# Minibinder interface with a DUF2442 domain-containing protein

The target was a DUF2442 domain-containing protein from unclassified Betaproteobacteria.

Target sequence: MGLTPFVDTIDQGGSMHRVTQCKASKDYRLWLRFDDGVEGSVFLGNLLEIGAFRAWRDVDQFCRAAIDPAVATVVWDGGIRLDPDILYQDLQASKRVKEFNAQGFAPAVE

Starting binder sequence: SEEEREETALGFKVLAEVRESIADLQELMLARRKKGKATDAEIREHLRRISAIVEKIAAAPLSAAAQRIARREFAELRERILQ

Backbone model:
């Protein structure tokens, strides 16, 4: 229900990407490594007012991020888990935004 | 609850789509500034994508806070595109 692709299977590689490591930081960044070697951080602090993510207002709850190897993605207490394909997409987008800013262009947001 | 779970999943998906749209638009702005590579058609396509995402957000059962976050991000992008 929740976070998986609509027609996808979860059993044996229903997702295209697998998260192998993560580390959450007190500034609401989540560092991720995927099985293809892609790694980097995404900012998740914009979720703090949305649904179950409100639990992360206690940052220690956010910092309890862990990998559930059965689904190969990041999970938190309270049944929060993130779709690894959306995470992969978001990590790549975050890198593109970071690379754009490193070239001296002002970001659209602070 | 199932309503909370749906809001959680939709909120994450929408905010990931916002960030991807931001990245796409920043690249168009870079191409336009450097060599004028972005066409009016490409810019209109991205504005259409932003509008469709905003409509999806408005129709979704999201909290007022999630709606406010998403609208703020896209309003800023839209203004930068129209400059």

All structures and binding outcomes here were predicted by computation, and none was measured in an experiment.

## The first helix

Round 1 made the binder substitutions Phe12Gly and Ala16Arg, and predicted affinity fell sharply. The variant could not be placed reliably on the target. In the starting baseline, binder Phe12 had nestled among target Phe53, Leu82, Ile86 and Leu87, while binder Ala16 lay against target Asp90. Glycine probably left that hydrophobic patch uncovered, and arginine may have been too bulky for its site.

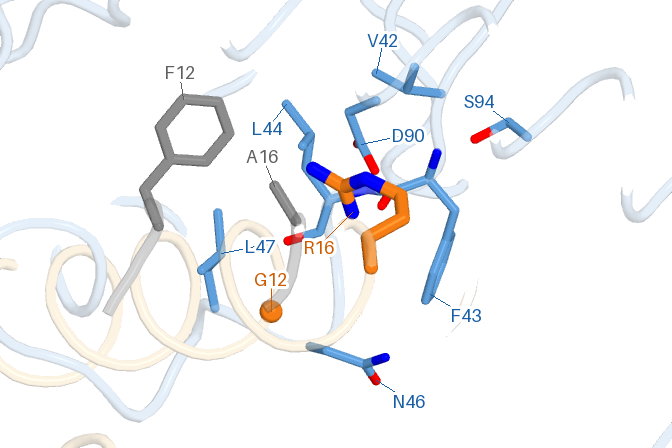
Phe12Gly and Ala16Arg overlaid on the baseline pose, with old side chains gray, new ones orange and target residues, including Leu47 and Asp90, blue. Here and below, any dashes link polar atoms that lie close in one sampled model; the text goes by what most predictions agree on, which may be fewer bonds.

In round 2, Glu7Asn with Lys13Gly brought a large decrease in predicted affinity. No dependable complex emerged. Binder Glu7 had hydrogen-bonded to the backbone of target Gly51, and binder Lys13 had rested on target Ile86. The shorter residues may have lost those contacts, and glycine also tends to loosen a helix.

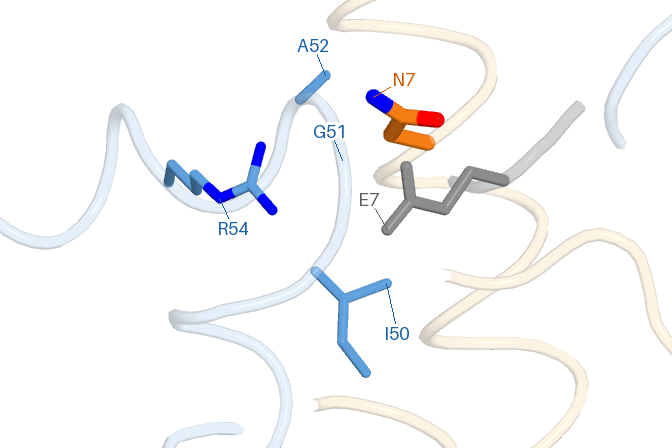
Glu7Asn overlaid on the baseline pose, beside target Ile50, Gly51, Ala52 and Arg54.

Round 3 paired Glu20Tyr with Ala23Ile, and predicted affinity fell steeply. The tyrosine traded a hydrogen bond to target Gln89 for one to the backbone of target Ile86, while the isoleucine added contact with target Val97. Nearby, binder Arg19 lost its hydrogen bond to the backbone of target Phe43, and binder Ala16 left target Asp90. The added bulk may have disturbed how the helix sat.

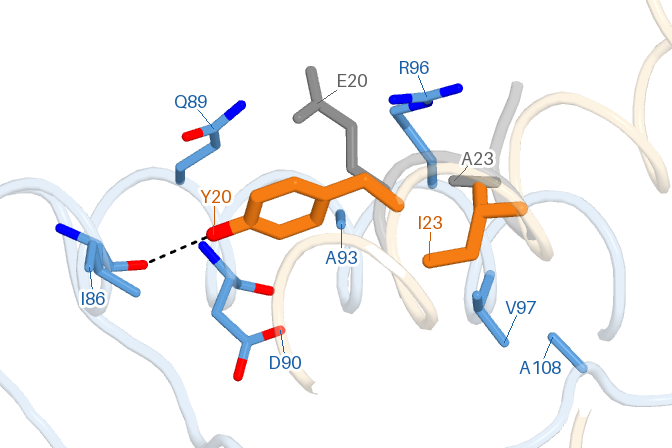
Glu20Tyr and Ala23Ile with target Ile86, Gln89, Ala93, Arg96 and Val97.

## The second helix and its neighbors

With Gln26Gly and His46Asn in round 4, predicted affinity rose, and the variant became the baseline. Glycine kept only a trace of the glutamine's contact with target Phe100, and binder position 46, on the second helix, had no lasting target contact before or after. The binder shifted, however, bringing its Leu30, Ile43 and Val54 against target Gln103, Phe105 and Val109, respectively, while its third helix lost some contact. This repositioning may explain the gain, but neither substitution could be credited alone.

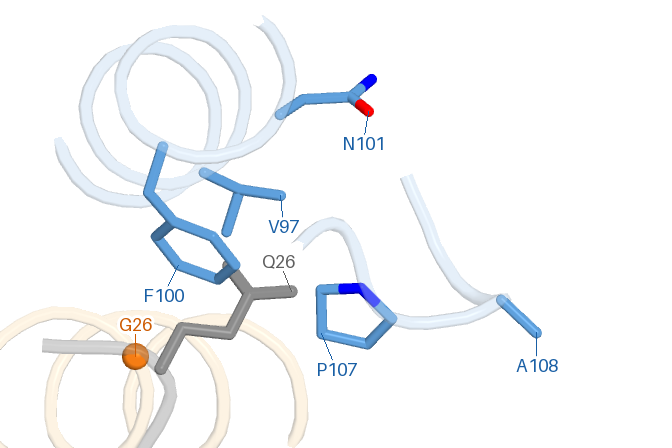
Gln26Gly with target Val97, Phe100 and Asn101.

Round 5 introduced Leu47Ala and Gln67Arg, and predicted affinity decreased. Binder Leu47 had leaned on target Phe105, which alanine did not reach, and the new contacts of binder Ile43 and Val54 also disappeared. Position 67, on the third helix, made no persistent target contact in either form. Weaker hydrophobic packing by the second helix was a plausible cause, and neither substitution was kept.

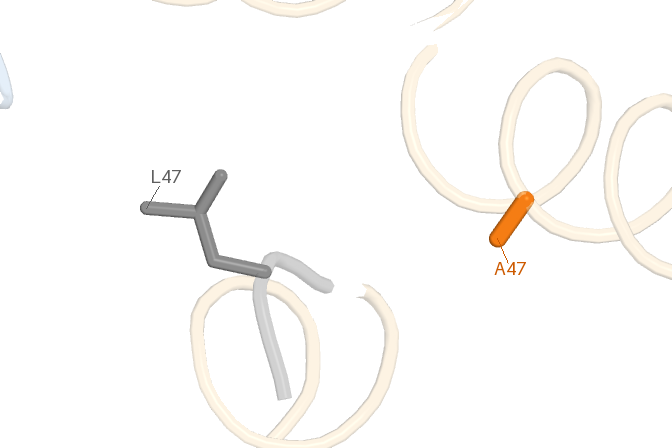
Leu47Ala with the old binder overlaid on the new pose and no target residue near enough to draw.

Round 6 combined the reversion Gly26Gln with Ser51Pro, and predicted affinity increased greatly. Glutamine restored the contact with target Phe100, and proline settled against target Val109, whereas serine had only grazed target Ala108. Binder Asp40 and Arg44 also reached target Phe105, although binder Glu7 lost its hold on target Gly51 and Arg54. Fuller coverage of the target's nonpolar side chains probably helped, but the share of each substitution was unresolved. Both joined Asn46 in the new baseline.

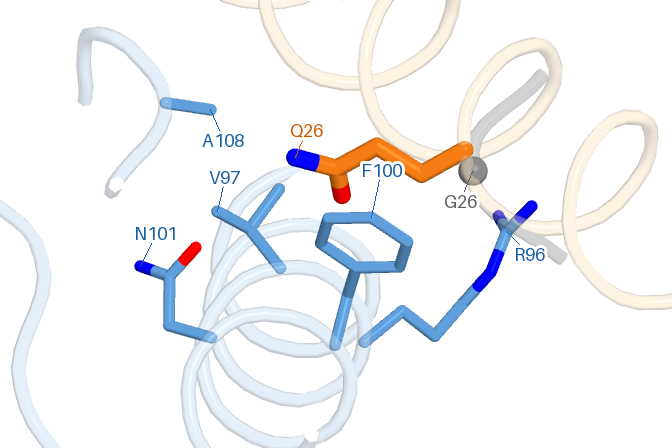
Gly26Gln with target Arg96, Val97, Phe100 and Asn101.

## The hydrophobic patches around target Phe53 and Phe105

Phe12Tyr and Pro51Ala, in round 7, sent predicted affinity far below the baseline. Tyrosine touched more of the target and hydrogen-bonded to its Asp90, but the binder moved, and its Arg19 no longer lay against target Asp90, Ala93 and Ser94. Alanine also gave up the proline's contact with target Val109. The new hydrogen bond apparently did not make up for these losses.

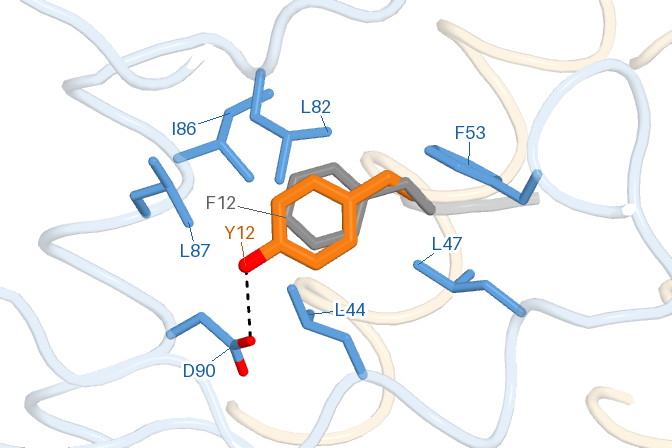
Phe12Tyr among target Leu44, Leu47, Phe53, Leu82, Ile86, Leu87 and Asp90.

Round 8 tried Asp24Ser with Leu47Ala, and predicted affinity decreased sharply. The binding arrangement became uncertain. Binder Asp24 had formed a salt bridge with target Arg96, and binder Leu47 had contacted target Phe100 and Phe105. Losing either the charge or the hydrophobic bulk could have mattered, the latter in keeping with round 5.

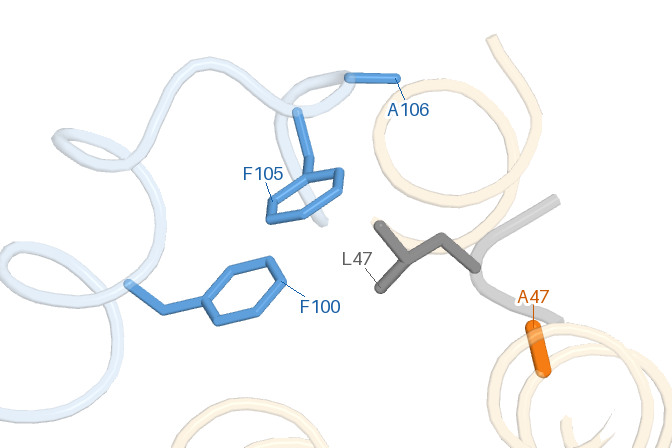
Leu47Ala overlaid on the baseline pose, near target Phe100, Phe105 and Ala106.

In round 9, Glu4Asn and Leu30Val produced a large fall in predicted affinity. Neutral asparagine lost the salt bridge to target Arg54 and the contact with target Ala52. Valine still met target Phe100 and Phe105 but missed target Gln103, and binder Arg44 came away from target Phe105. Both ends of the first helix seemed to have lost useful reach.

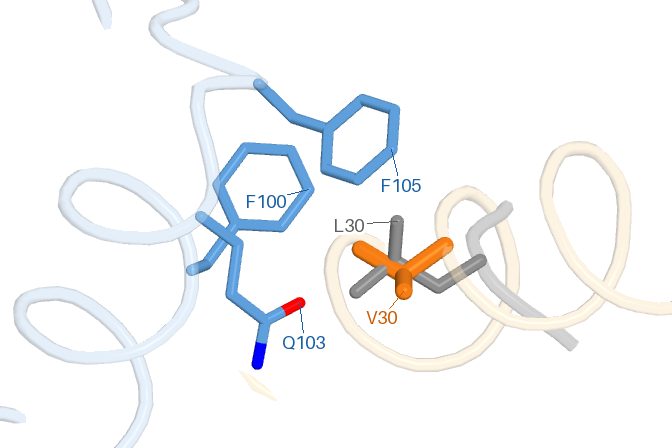
Leu30Val with target Phe100, Gln103 and Phe105.

## The target helix from Ile86 to Arg96

Round 10 made Arg5Asn and Ala16Arg, and predicted affinity fell a long way. Binder Arg5 had only brushed target Met1, so little direct contact was lost there. The new Arg16 lay against target Ile86 instead of Asp90, and binder Glu20 parted from target Gln89. Together with round 1, this suggested that position 16 suited a small residue, though Ala16Arg was never tested alone.

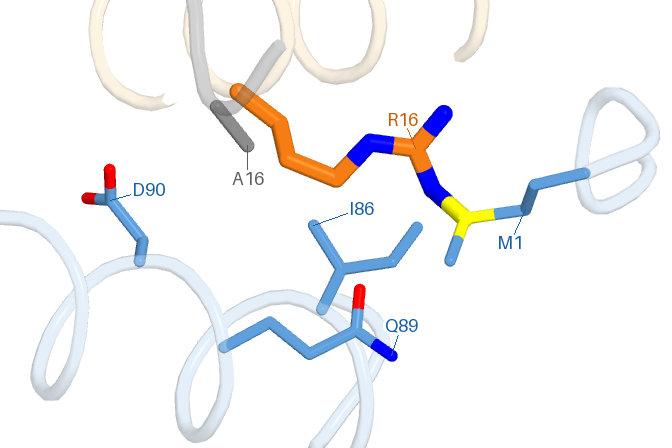
Ala16Arg with target Met1, Ile86, Gln89 and Asp90.

After Ala23Glu and Arg44Asp in round 11, predicted affinity decreased greatly. The modelled complex was too uncertain to interpret. Binder Ala23 had sat against target Arg96, and binder Arg44 against target Phe105. Glutamate may have crowded a stretch already made acidic by binder Asp24 and Glu27, while aspartate lacked arginine's long surface for covering an aromatic ring.

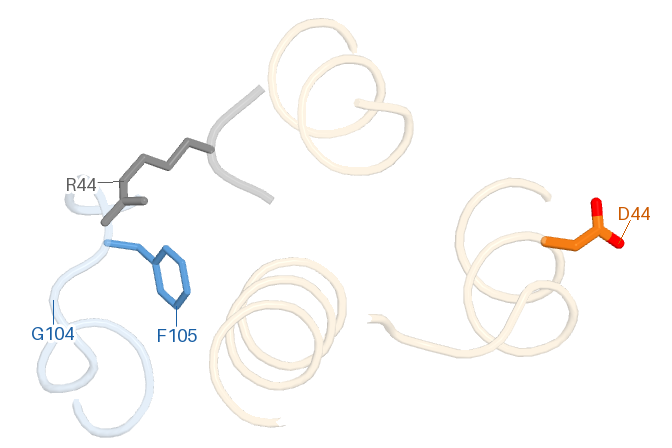
Arg44Asp overlaid on the baseline pose, beside target Gly104 and Phe105.

Round 12 brought in Glu2Arg and Lys13Ser, with a steep fall in predicted affinity. No trustworthy placement was found. Binder Glu2 had touched target Met1, and binder Lys13 had contacted target Ile86. As in round 2, the loss of lysine's long aliphatic stem may have mattered, although the charge reversal could also have contributed.

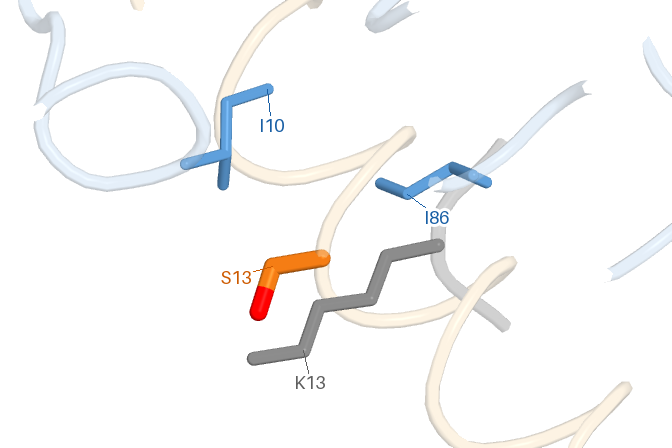
Lys13Ser with target Ile10 and Ile86.

## Aromatic contacts and the residues between them

When round 13 combined Glu4Asn with Leu30Met, predicted affinity fell sharply. The binder's position was left unresolved. Asparagine again removed the charge that had paired with target Arg54, and flexible methionine may have fitted target Phe100, Gln103 and Phe105 less well than leucine. Because rounds 9 and 13 shared Glu4Asn, neither established the cost of replacing binder Leu30.

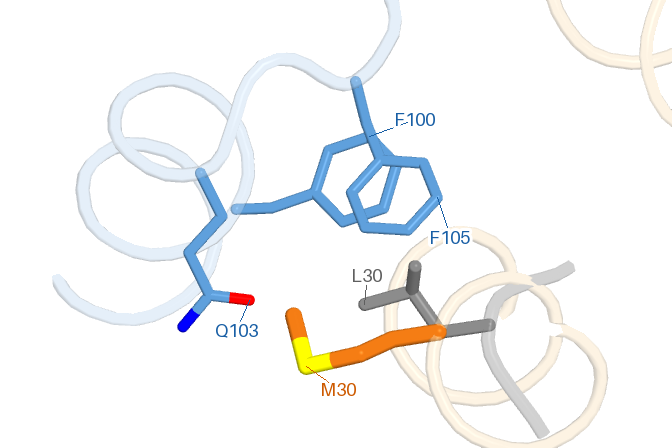
Leu30Met with target Phe100, Gln103 and Phe105.

Phe12Trp and Leu30Tyr followed in round 14, and the decrease in predicted affinity was large. Both put bigger side chains into already occupied hydrophobic sites, around target Phe53 and Phe105, respectively. Crowding was a reasonable guess, but there was no reliable structure to confirm it.

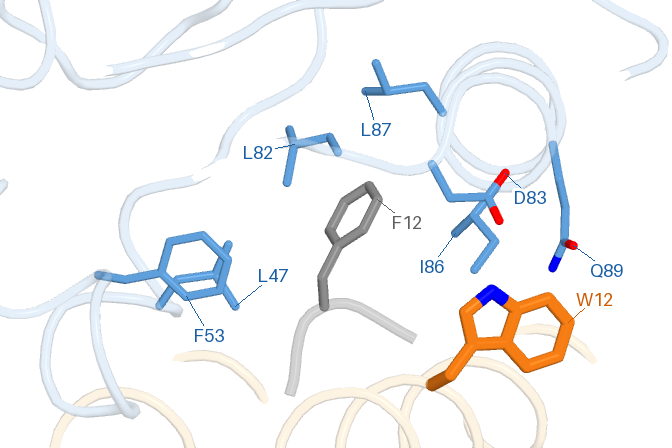
Phe12Trp overlaid on the baseline pose, among target Leu47, Phe53, Leu82, Ile86 and Leu87.

Round 15 tested Ala23Trp with Ser63Val, and predicted affinity fell heavily. Tryptophan contacted target Ala93 as well as Arg96, while valine, like serine, only skimmed target Ile50. Binder Glu7 gained contacts, but binder Arg19 lost its packing against target Ala93 and Ser94, and binder Glu20 lost its hydrogen bond to target Gln89. As in round 3, bulk at position 23 may have unsettled its neighbors.

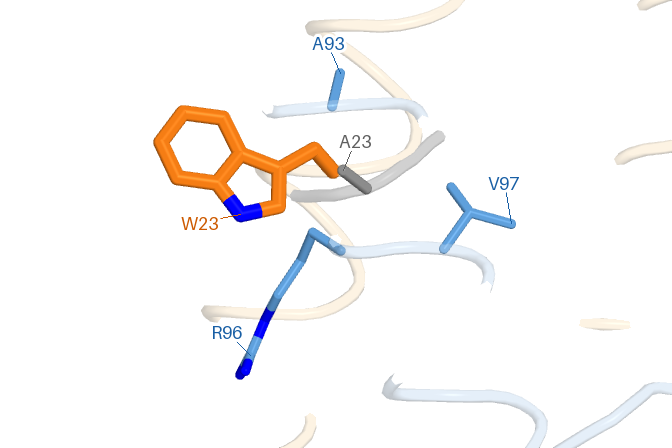
Ala23Trp with target Ala93, Arg96 and Val97.

In round 16, Gln26Gly with Lys56Leu decreased predicted affinity by a wide margin. Contact with target Phe100 nearly vanished, the binder shifted, and its Glu4 lost the salt bridge to target Arg54. Binder position 56 had no stable target contact either way. Gln26Gly had accompanied a rise in round 4, so either its effect depended on the surrounding sequence or the partner substitutions made the difference.

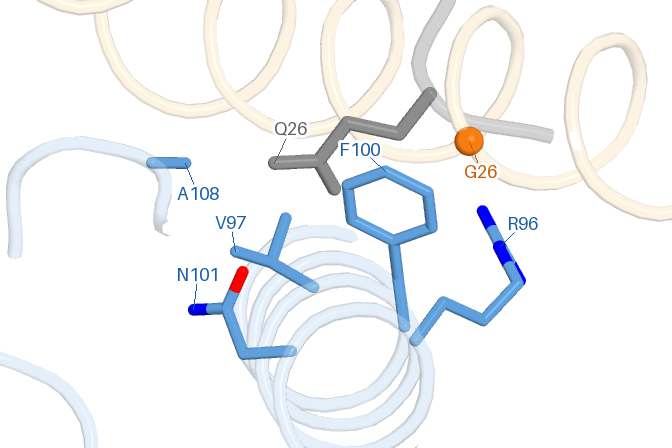
Gln26Gly with target Arg96, Val97, Phe100 and Asn101.

## Charged residues along the first helix

Round 17 made Glu4Asp and Glu27Met, and predicted affinity fell steeply. Aspartate preserved the salt bridge to target Arg54 but no longer touched target Gly51 and Ala52. Methionine exchanged a salt bridge with target Arg96 for packing against that residue and target Val97 and Phe100. The binder moved, and its Arg19 lost packing around target Asp90. Length at position 4, charge at position 27, or both may have mattered.

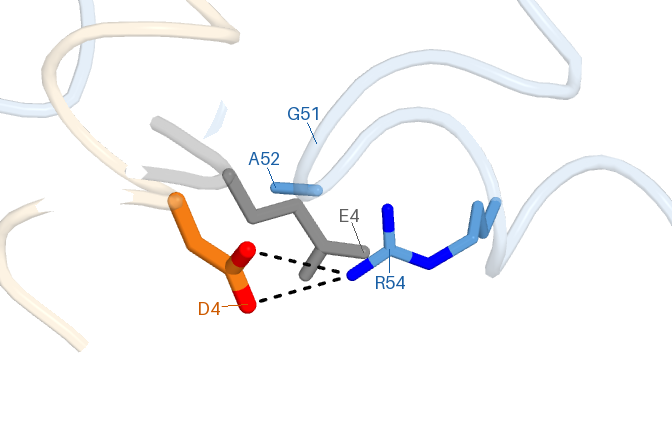
Glu4Asp with target Gly51, Ala52 and Arg54.

With Glu2Leu and Lys13Tyr in round 18, predicted affinity decreased sharply. No credible binding mode remained. The original residues had contacted target Met1 and Ile86, respectively. More hydrophobic replacements might have seemed suited to those partners, and the contacts did not explain the result.

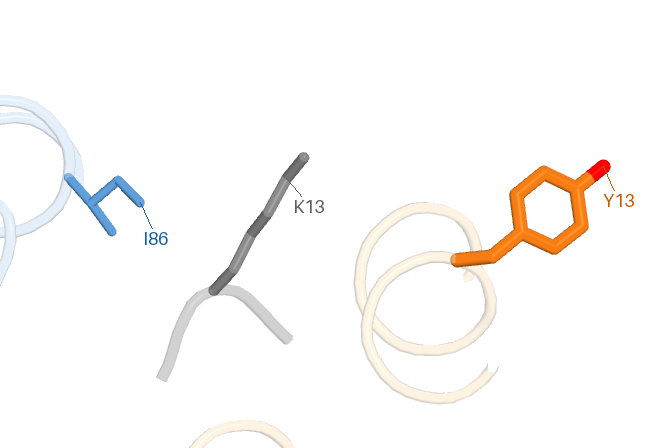
Lys13Tyr overlaid on the baseline pose, beside target Ile86.

## The whole interface

The best design was the baseline from round 6. It differed from the start by His46Asn and Ser51Pro, had much higher predicted affinity, and formed a confidently modelled interface.

Final binder sequence: SEEEREETALGFKVLAEVRESIADLQELMLARRKKGKATDAEIRENLRRIPAIVEKIAAAPLSAAAQRIARREFAELRERILQ

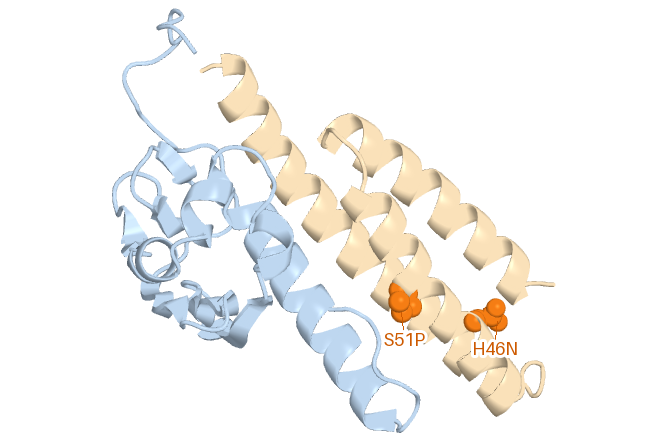
The final complex, with the target pale blue, the binder pale orange and side chains that differ from the start as orange spheres.

The predictions favored a first helix spanning two hydrophobic patches. Binder Phe12 filled the one formed by target Phe53, Leu82, Ile86 and Leu87. Binder Gln26, Leu30 and the second helix's Ile43, Arg44 and Leu47 covered the other, around target Phe100 and Phe105, with binder Pro51 against target Val109.

The favored polar contacts were binder Glu4 with target Arg54, binder Arg19 with target Asp90 and Ser94, binder Glu20 with target Gln89, and the acidic binder Asp24 and Glu27 with target Arg96. Among these, the predictions preferred lysine at binder position 13 and small alanines at 16 and 23.

They argued against resizing binder Phe12, trimming binder Leu47, removing salt-bridging acids, or adding contacts at the expense of binder Arg19 and Glu20. Since every round changed two residues, these preferences for individual positions remained inferences.